How does a protein grip a helical surface where oily leucines lie among charged aspartates and glutamates? Nonpolar side chains favor burial, while a carboxylate gives up its water reluctantly unless it finds a partner. That is the problem posed by our target, a DUF222 domain-containing protein from Dyella jiangningensis.

Here is the target sequence: MNETLYPATDALDLARSLLAIATEACDAGTMSEELADSLRLAAEGLAADLAEWRSQQADTLSARANMAINWALIDLDAVAQFSKLMACTHLTDPCAVRLLTIIKHTTDRAAQSLVTSGVRIALVSAVHDGHLAGNMP

And here is our starting nanobody, numbered sequentially along its chain: QVQLVESGGGLVQAGGSLRLSCAASGSTSDILVVGWYRQAPGKERELVAAIIIISGRAYYADSVKGRFTISRDNAKNTVYLQMNSLKPEDTAVYYCAANVVGRTGAYWGQGTQVTVSS

Structure prediction before any mutation:
Amino acid sequence: MNETLYPATDALDLARSLLAIATEACDAGTMSEELADSLRLAAEGLAADLAEWRSQQADTLSARANMAINWALIDLDAVAQFSKLMACTHLTDPCAVRLLTIIKHTTDRAAQSLVTSGVRIALVSAVHDGHLAGNMP
Amino acid sequence: QVQLVESGGGLVQAGGSLRLSCAASGSTSDILVVGWYRQAPGKERELVAAIIIISGRAYYADSVKGRFTISRDNAKNTVYLQMNSLKPEDTAVYYCAANVVGRTGAYWGQGTQVTVSS
């Protein structure tokens, strides 16, 4: 059995990575269909992982933490839907710029909600790695 | 300006494994996301897996989840797709694509053929 264990990814760190991507696209005024597809998949994945993580916490989370996580989940779903719209729709330049701004702000708000939760959310994924390739003899 | 070269494709029997490589050169520090796409004859190109370069977090289409693994070697500027438990339905030309800082679209490799025989 291959027991390559990858480090857990902090949910906030991942949300901030998505924010960095959205920020670069917003600053550039454009997002390719391919990048929009990738951002949609990443937002969907983060939301799913976050929801699963919370379901495993039973009654260990305060009401405030649960509420903040709920808001992050809502915003991540919105990021996925807006990214899908970016990928699937031929928007005029002013509409595309507005949607990019919305994606950036919504991703930022999701990250802030994770900060507000006050908990460290360590997500484990067997398929997550920047460490598997090339450095593993 | 980024150039991508795929390698590692070939013919393999169902249940077998292949590892695809996507070597990046040029302005690689600007790369935000690398994705693997595939296109079977008569079908639309589909995103199979993506990796966010800053975090290293990987994402997968449902059809390959648990069988394929995307990864990155930072020292070699190379992204890999490890494909296990291959099925005839995985037969396609596989492309890597890199999305970079700026307004340009993705940079694409030339593609590598993967053929899975029953």
């Amino acid at each position: 059995m291959n027991e390559t264990l990858y480090p857990a990814t902090d949910a906030l760190d991942l949300a901030r990575s998505l924010l960095a991507i959205a920020t670069e696209a917003c600053d550039a005024g454009t997002m390719s269909e391919e990048l929009a597809d990738s951002l949609r998949l990443a937002a969907e994945g983060l939301a799913a992982d976050l929801a699963e993580w919370r379901s495993q916490q039973a009654d260990t989370l305060s009401a405030r933490a649960n509420m903040a996580i709920n808001w992050a989940l809502i915003d991540l779903d919105a990021v996925a839907q807006f990214s899908k719209l970016m990928a699937c729709t031929h928007l005029t330049d002013p509409c595309a710029v507005r949607l990019l701004t919305i994606i950036k702000h919504t991703t930022d708000r999701a990250a802030q909600s994770l900060v507000t939760s006050g908990v460290r959310i360590a997500l484990v994924s067997a398929v997550h790695d920047g460490h598997l390739a090339g450095n593993m003899p | 300006q980024v150039q991508l070269v795929e390698s590692g494709g070939g013919l393999v029997q169902a249940g077998g494994s292949l590892r695809l490589s996507c070597a990046a050169s040029g302005s690689t520090s600007d790369i935000l996301v690398v994705g693997w796409y595939r296109q079977a004859p008569g079908k639309e190109r589909e995103l199979v897996a993506a990796i966010i370069i800053i975090s290293g977090r990987a994402y997968y289409a449902d059809s390959v989840k648990g069988r394929f693994t995307i990864s990155r070697d930072n020292a070699k500027n190379t992204v890999y797709l490890q494909m296990n438990s291959l099925k005839p339905e995985d037969t396609a030309v596989y492309y890597c694509a890199a999305n970079v800082v700026g307004r340009t679209g993705a940079y694409w490799g030339q593609g590598t053929q993967v053929t899975v025989s029953s």

Every structure and binding effect we discuss comes from computation, not experiment. Each variant builds on the running best, initially this nanobody, which has no reliably modelled position on the target.

Provided V33L in CDR1 and R57G and Y59N in CDR2 are present, the binder's predicted hold loosens. CDR2 gives up a charge and an aromatic ring, but with neither design placed reliably, no contact explains the loss. We keep the starting design.

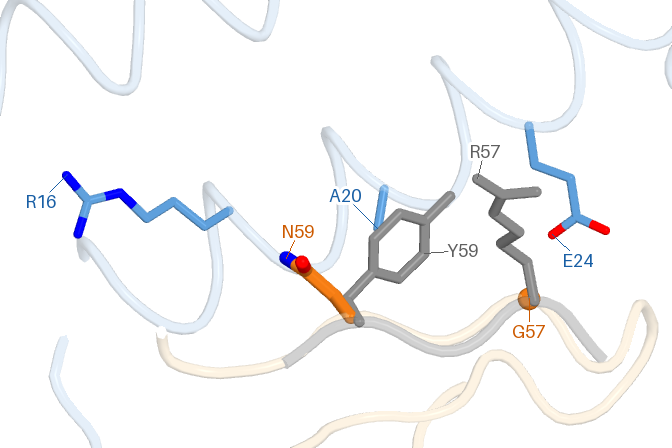
Y59N and R57G near target Arg16, Ala20 and Glu24, with the old binder superposed; close-ups show old side chains in gray, new ones in orange and target residues in blue. Here and below, any dashes link polar atoms that lie close in one sampled model; some don't hold up in repeat predictions, and the text doesn't count them.

So, Y59F in CDR2 with G105K and A106N in CDR3, versus the running best: the variant is predicted to bind more weakly. Position 59 loses only a hydroxyl, while two small residues become larger and polar. The placement remains uncertain, and we set the variant aside.

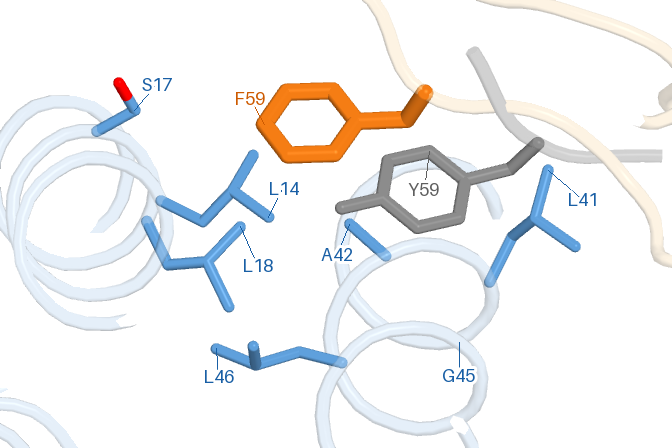
Y59F near target Leu14, Leu18, Leu41 and Leu46.

With R57S and Y59V in CDR2 and N99D in CDR3, predicted affinity falls. The binder becomes more negative, which might be unwelcome on an acidic target, though no trustworthy contacts confirm it. Nothing carries forward.

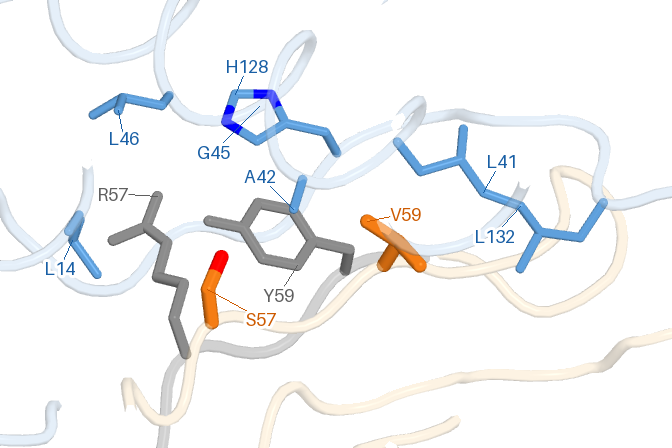
Y59V and R57S near target Leu14, Leu41 and Leu46.

For modelled binding, I52V and R57D in CDR2 plus A106I in CDR3 are detrimental. We trim one hydrophobe, enlarge another and reverse a charge, without obtaining a credible complex. The starting design stays.

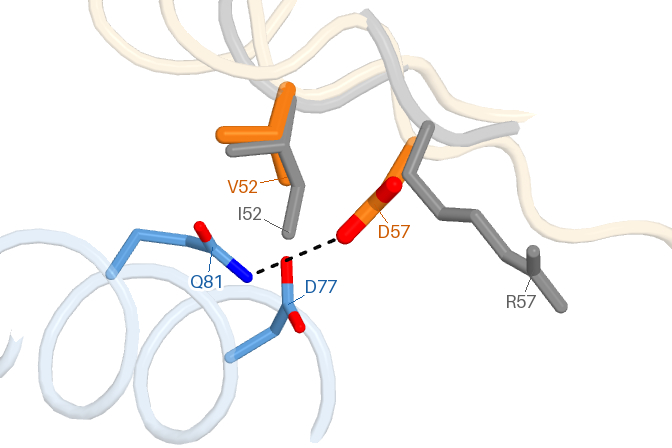
R57D and I52V near target Asp77 and Gln81, with the old binder superposed.

The predicted effect of L32N in CDR1 with V101L and G102L in CDR3, judged against the running best, is a reduction. Nonpolar bulk moves from one loop to another, and a flexible glycine goes. The binder still has no settled position, so we drop all three.

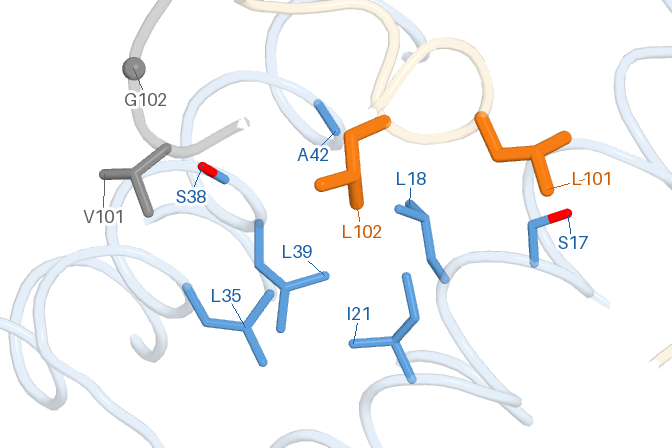
V101L and G102L near target Leu18, Ile21 and Leu35, with the old binder superposed.

Introduce I54V and G56R in CDR2 and A106K in CDR3, and the binder is expected to bind less readily. Positive charge can complement acidic residues, but these additions yield no dependable pairing and are discarded.

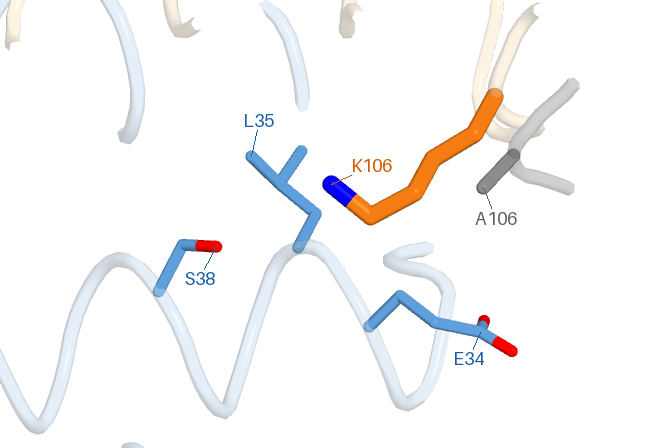
A106K near target Glu34, Leu35 and Ser38.

Provided I52Y and R57F in CDR2 and N99I in CDR3 are present, the computed hold loosens. Two rings and an isoleucine offer more surface to bury, yet we cannot tell where it would rest. The running best is unchanged.

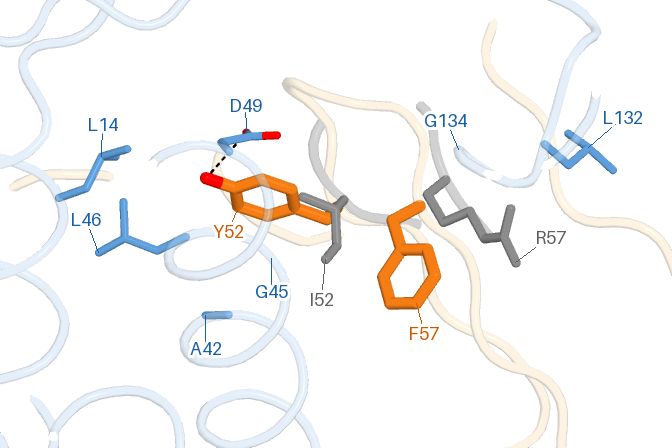
I52Y and R57F near target Leu14, Ala42 and Leu46, with the old binder superposed.

Now V33W in CDR1 with I51Y and Y59L in CDR2, versus the running best: predicted binding is weaker. Two branched side chains become bulky aromatics and a tyrosine becomes aliphatic. There is no reliable interface to interpret, and we keep none of them.

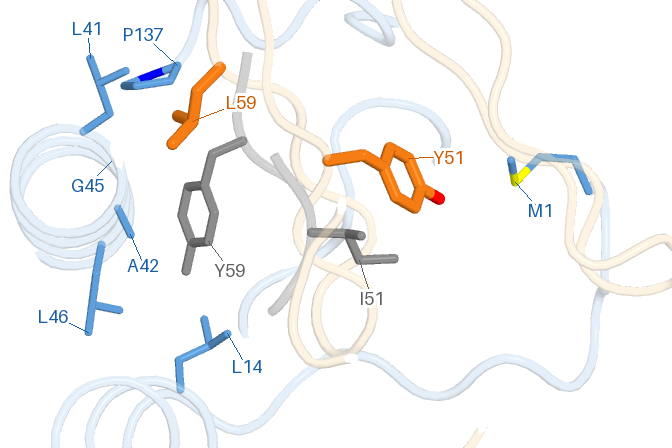
Y59L and I51Y near target Leu14, Leu41 and Leu46.

With L32N, I52T and A106Y introduced, one in each CDR, modelled affinity falls. Two hydrophobes turn polar and an alanine grows into a ring. The binding position is unresolved, and this variant is dropped too.

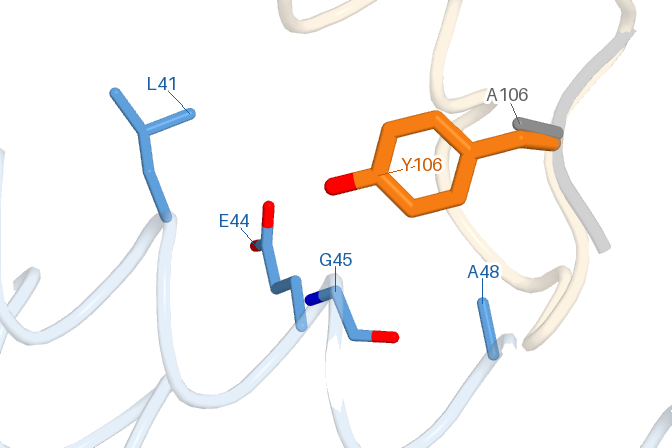
A106Y near target Leu41, Glu44 and Ala48, with the old binder superposed.

For predicted binding, Y59E in CDR2 with N99G and A106T in CDR3 is detrimental. An acid replaces a ring and an amide disappears, but the uncertain placement leaves the cause open. We stay with the starting design.

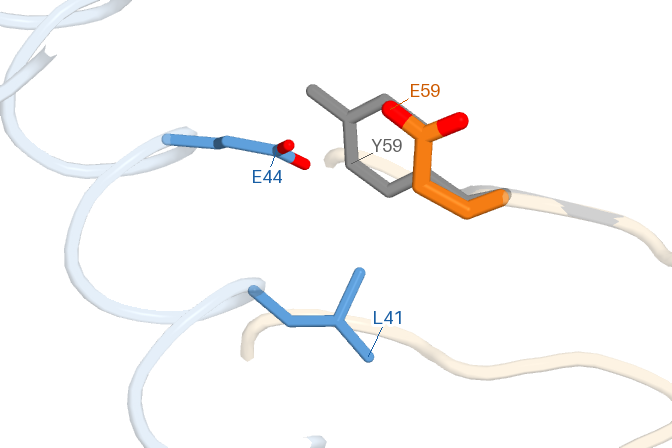
Y59E near target Leu41 and Glu44, with the old binder superposed.

The predicted effect of S55K and R57K in CDR2 with T104D in CDR3 is a large improvement. We now have a well-defined complex. Binder Lys55 forms a salt bridge with target Asp13 and lies against Leu14 and Ser17. Binder Lys57 also rests on Leu14, while Asp104 meets target Thr30.

Lysine suits this spot, offering a charged tip for the acid and a hydrocarbon stem for the leucine. That pairing plausibly helps fix the binder's position, though the three substitutions share the credit. This becomes the running best.

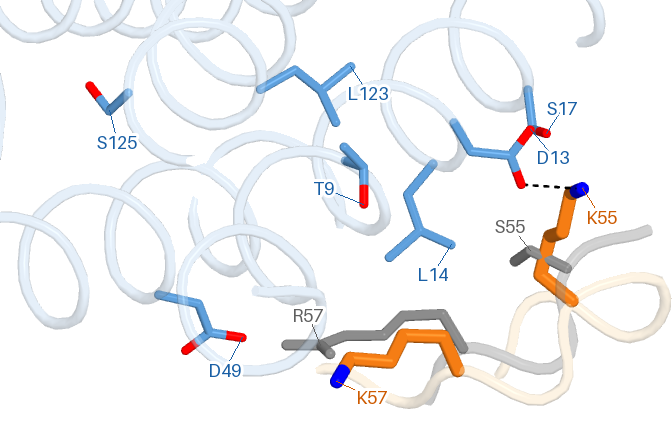
R57K and S55K near target Thr9, Asp13, Leu14 and Ser17.

Make K55N in CDR2 with N99E and R103S in CDR3, and the binder is predicted to bind far less readily. The defined complex is lost. Asparagine cannot replace Lys55 in its salt bridge to target Asp13. Binder Asn99 had hydrogen-bonded to target Ser32 and the Leu35 backbone while nestling against Glu34 and Leu35; glutamate there could bring like charges together. Binder Arg103 only grazed target Thr30, so the other two changes seem likelier causes. We reject the set.

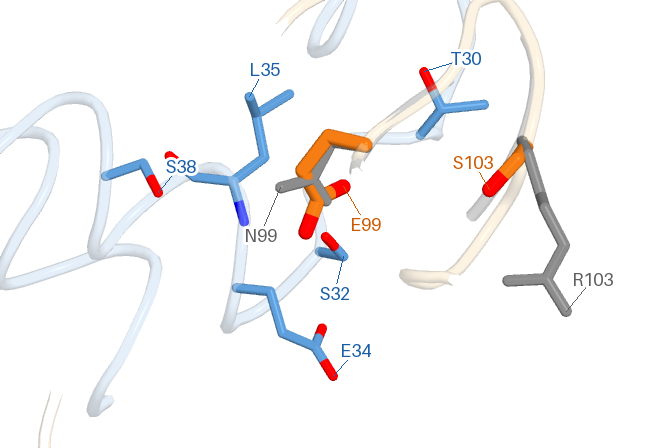
N99E and R103S near target Thr30, Ser32, Glu34 and Leu35, with the variant superposed on the earlier complex.

Provided V33G in CDR1, I52V in CDR2 and A106V in CDR3 are present, the predicted hold loosens sharply. Again the placement becomes unreliable. In the running best, binder Val33 brushes target Leu35 and Ser38, Ile52 presses on Leu18, and Ala106 sits against Glu34. Shrinking the first two may leave gaps, while enlarging the third may crowd the glutamate. None is retained.

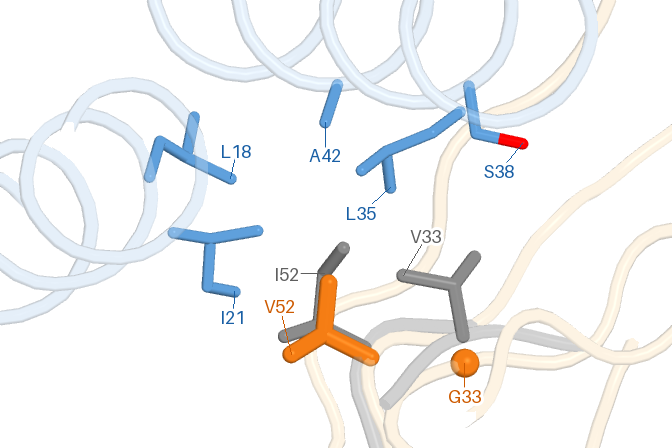
I52V and V33G near target Leu18, Ile21 and Leu35, with the variant superposed on the earlier complex.

So, L32I in CDR1, K57F in CDR2 and G105S in CDR3, versus the running best: the variant is predicted to bind far more tightly. Binder Leu32 merely skimmed target Ile21, whereas Ile32 fits against both Ile21 and Leu35. Where Lys57 met Leu14, the broad ring of Phe57 covers target Thr9, Asp13, Leu14 and Ser17. Ser105, like the glycine before it, only grazes target Ser32 and Glu34.

The binder also shifts. Its Val33 settles onto target Leu35, its Ile52 moves from Leu18 to Ile21, and its framework Tyr37 hydrogen-bonds to Asp37. Lys55 leaves Leu14 and Ser17 but keeps its salt bridge. Better packing is a reasonable explanation, though phenylalanine at 57 did not suffice earlier alongside I52Y and N99I. All three substitutions enter the running best.

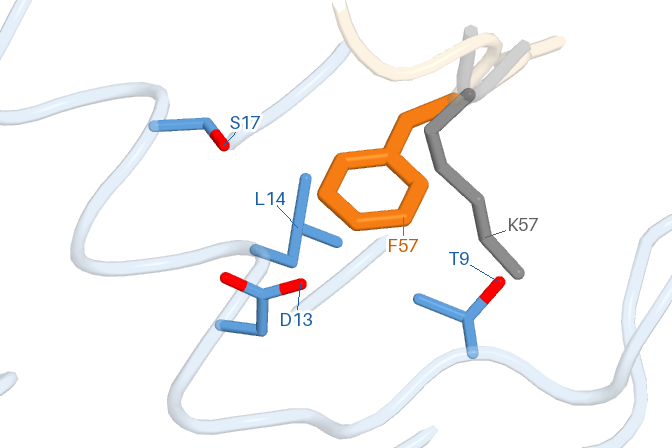
K57F near target Thr9, Asp13, Leu14 and Ser17, with the old binder superposed.

With I32L in CDR1, K55S in CDR2 and V101L in CDR3, predicted affinity falls steeply. Binder Leu32 loses the snug fit on target Ile21 and Leu35, just brushing Glu24 and Leu35. Ser55 gives up the Asp13 salt bridge and scarcely reaches Ser17. Leu101 keeps valine's contact with target Glu24 but loses Ala25. Binder Asn99 regains a hydrogen bond to target Ser32, apparently too little to compensate. The running best stands.

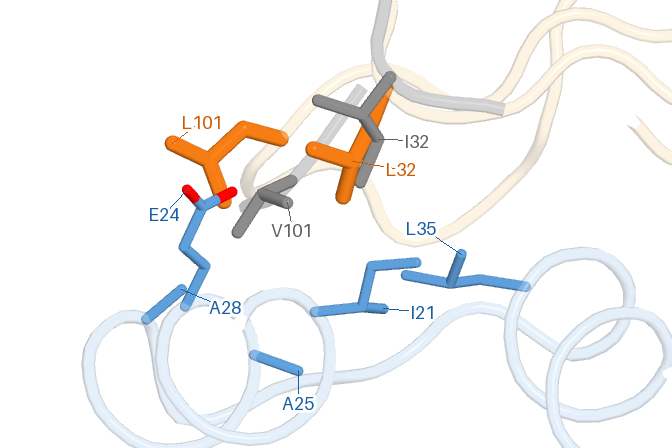
V101L and I32L near target Ile21, Glu24, Ala25 and Leu35.

For predicted binding, I32L in CDR1, I52L in CDR2 and S105G in CDR3 are strongly detrimental. Both isoleucines rested firmly on target Ile21; both leucines only skim it, Leu52 also brushing Leu14 and Leu18. Position 105 keeps its light contacts.

As the binder shifts, its Lys55 gains target Leu14, and Phe57 trades Thr9 for Ala42 and Leu46. But binder Val33 loses its packing on Leu35, and Tyr37 its bond to Asp37. Leucine and isoleucine share a formula, so branching may matter here, although the restored glycine could contribute. We discard the variant.

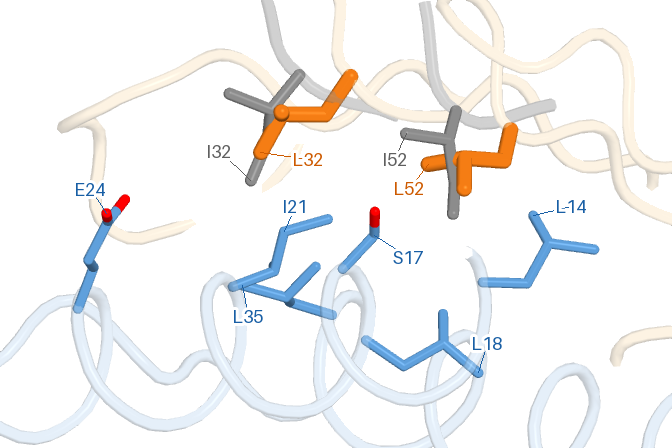
I52L and I32L near target Leu14, Leu18, Ile21 and Leu35.

The best design overall therefore carries L32I, S55K, R57F, T104D and G105S. It has a confidently modelled interface and is predicted to bind far better than the start.

Its sequence is: QVQLVESGGGLVQAGGSLRLSCAASGSTSDIIVVGWYRQAPGKERELVAAIIIIKGFAYYADSVKGRFTISRDNAKNTVYLQMNSLKPEDTAVYYCAANVVGRDSAYWGQGTQVTVSS

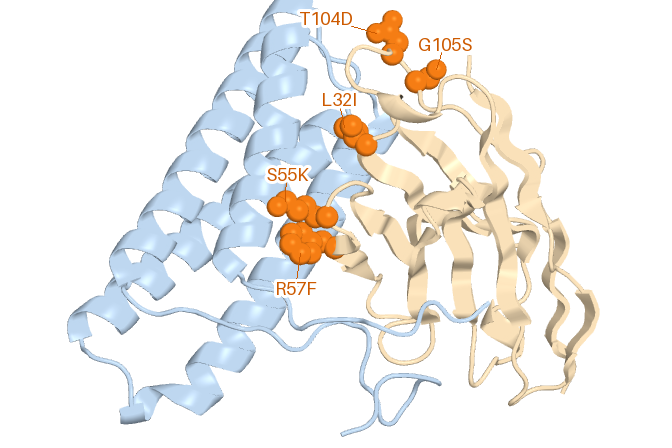
The final complex, with the target pale blue, the binder pale orange and side chains that differ from the start as orange spheres.

What does this target want? The predictions favor branched hydrophobes on its Ile21 and Leu35, supplied by binder Ile32, Val33 and Ile52. They favor lysine at 55 for target Asp13, a ring at 57 over Leu14 and its neighbors, and Tyr59 against Leu14, Leu41 and Ala42.

In CDR3, they favor a neutral amide at 99 for the target's Leu35 backbone, a compact valine at 101 against Glu24 and Ala25, and a small alanine at 106, whose backbone hydrogen-bonds to Glu34. The framework contributes too: Tyr37 and Trp108 hydrogen-bond to target Asp37 and Glu34 respectively, Leu47 lies against Asp37, Ser38 and Leu41, and Thr69 meets Tyr6.

Since substitutions always came in groups, the cautions are inferences. The predictions argue against removing the charge at 55, putting an acid at 99, shrinking 33 and 52, enlarging 106, or treating leucine as interchangeable with isoleucine beside the target's Ile21.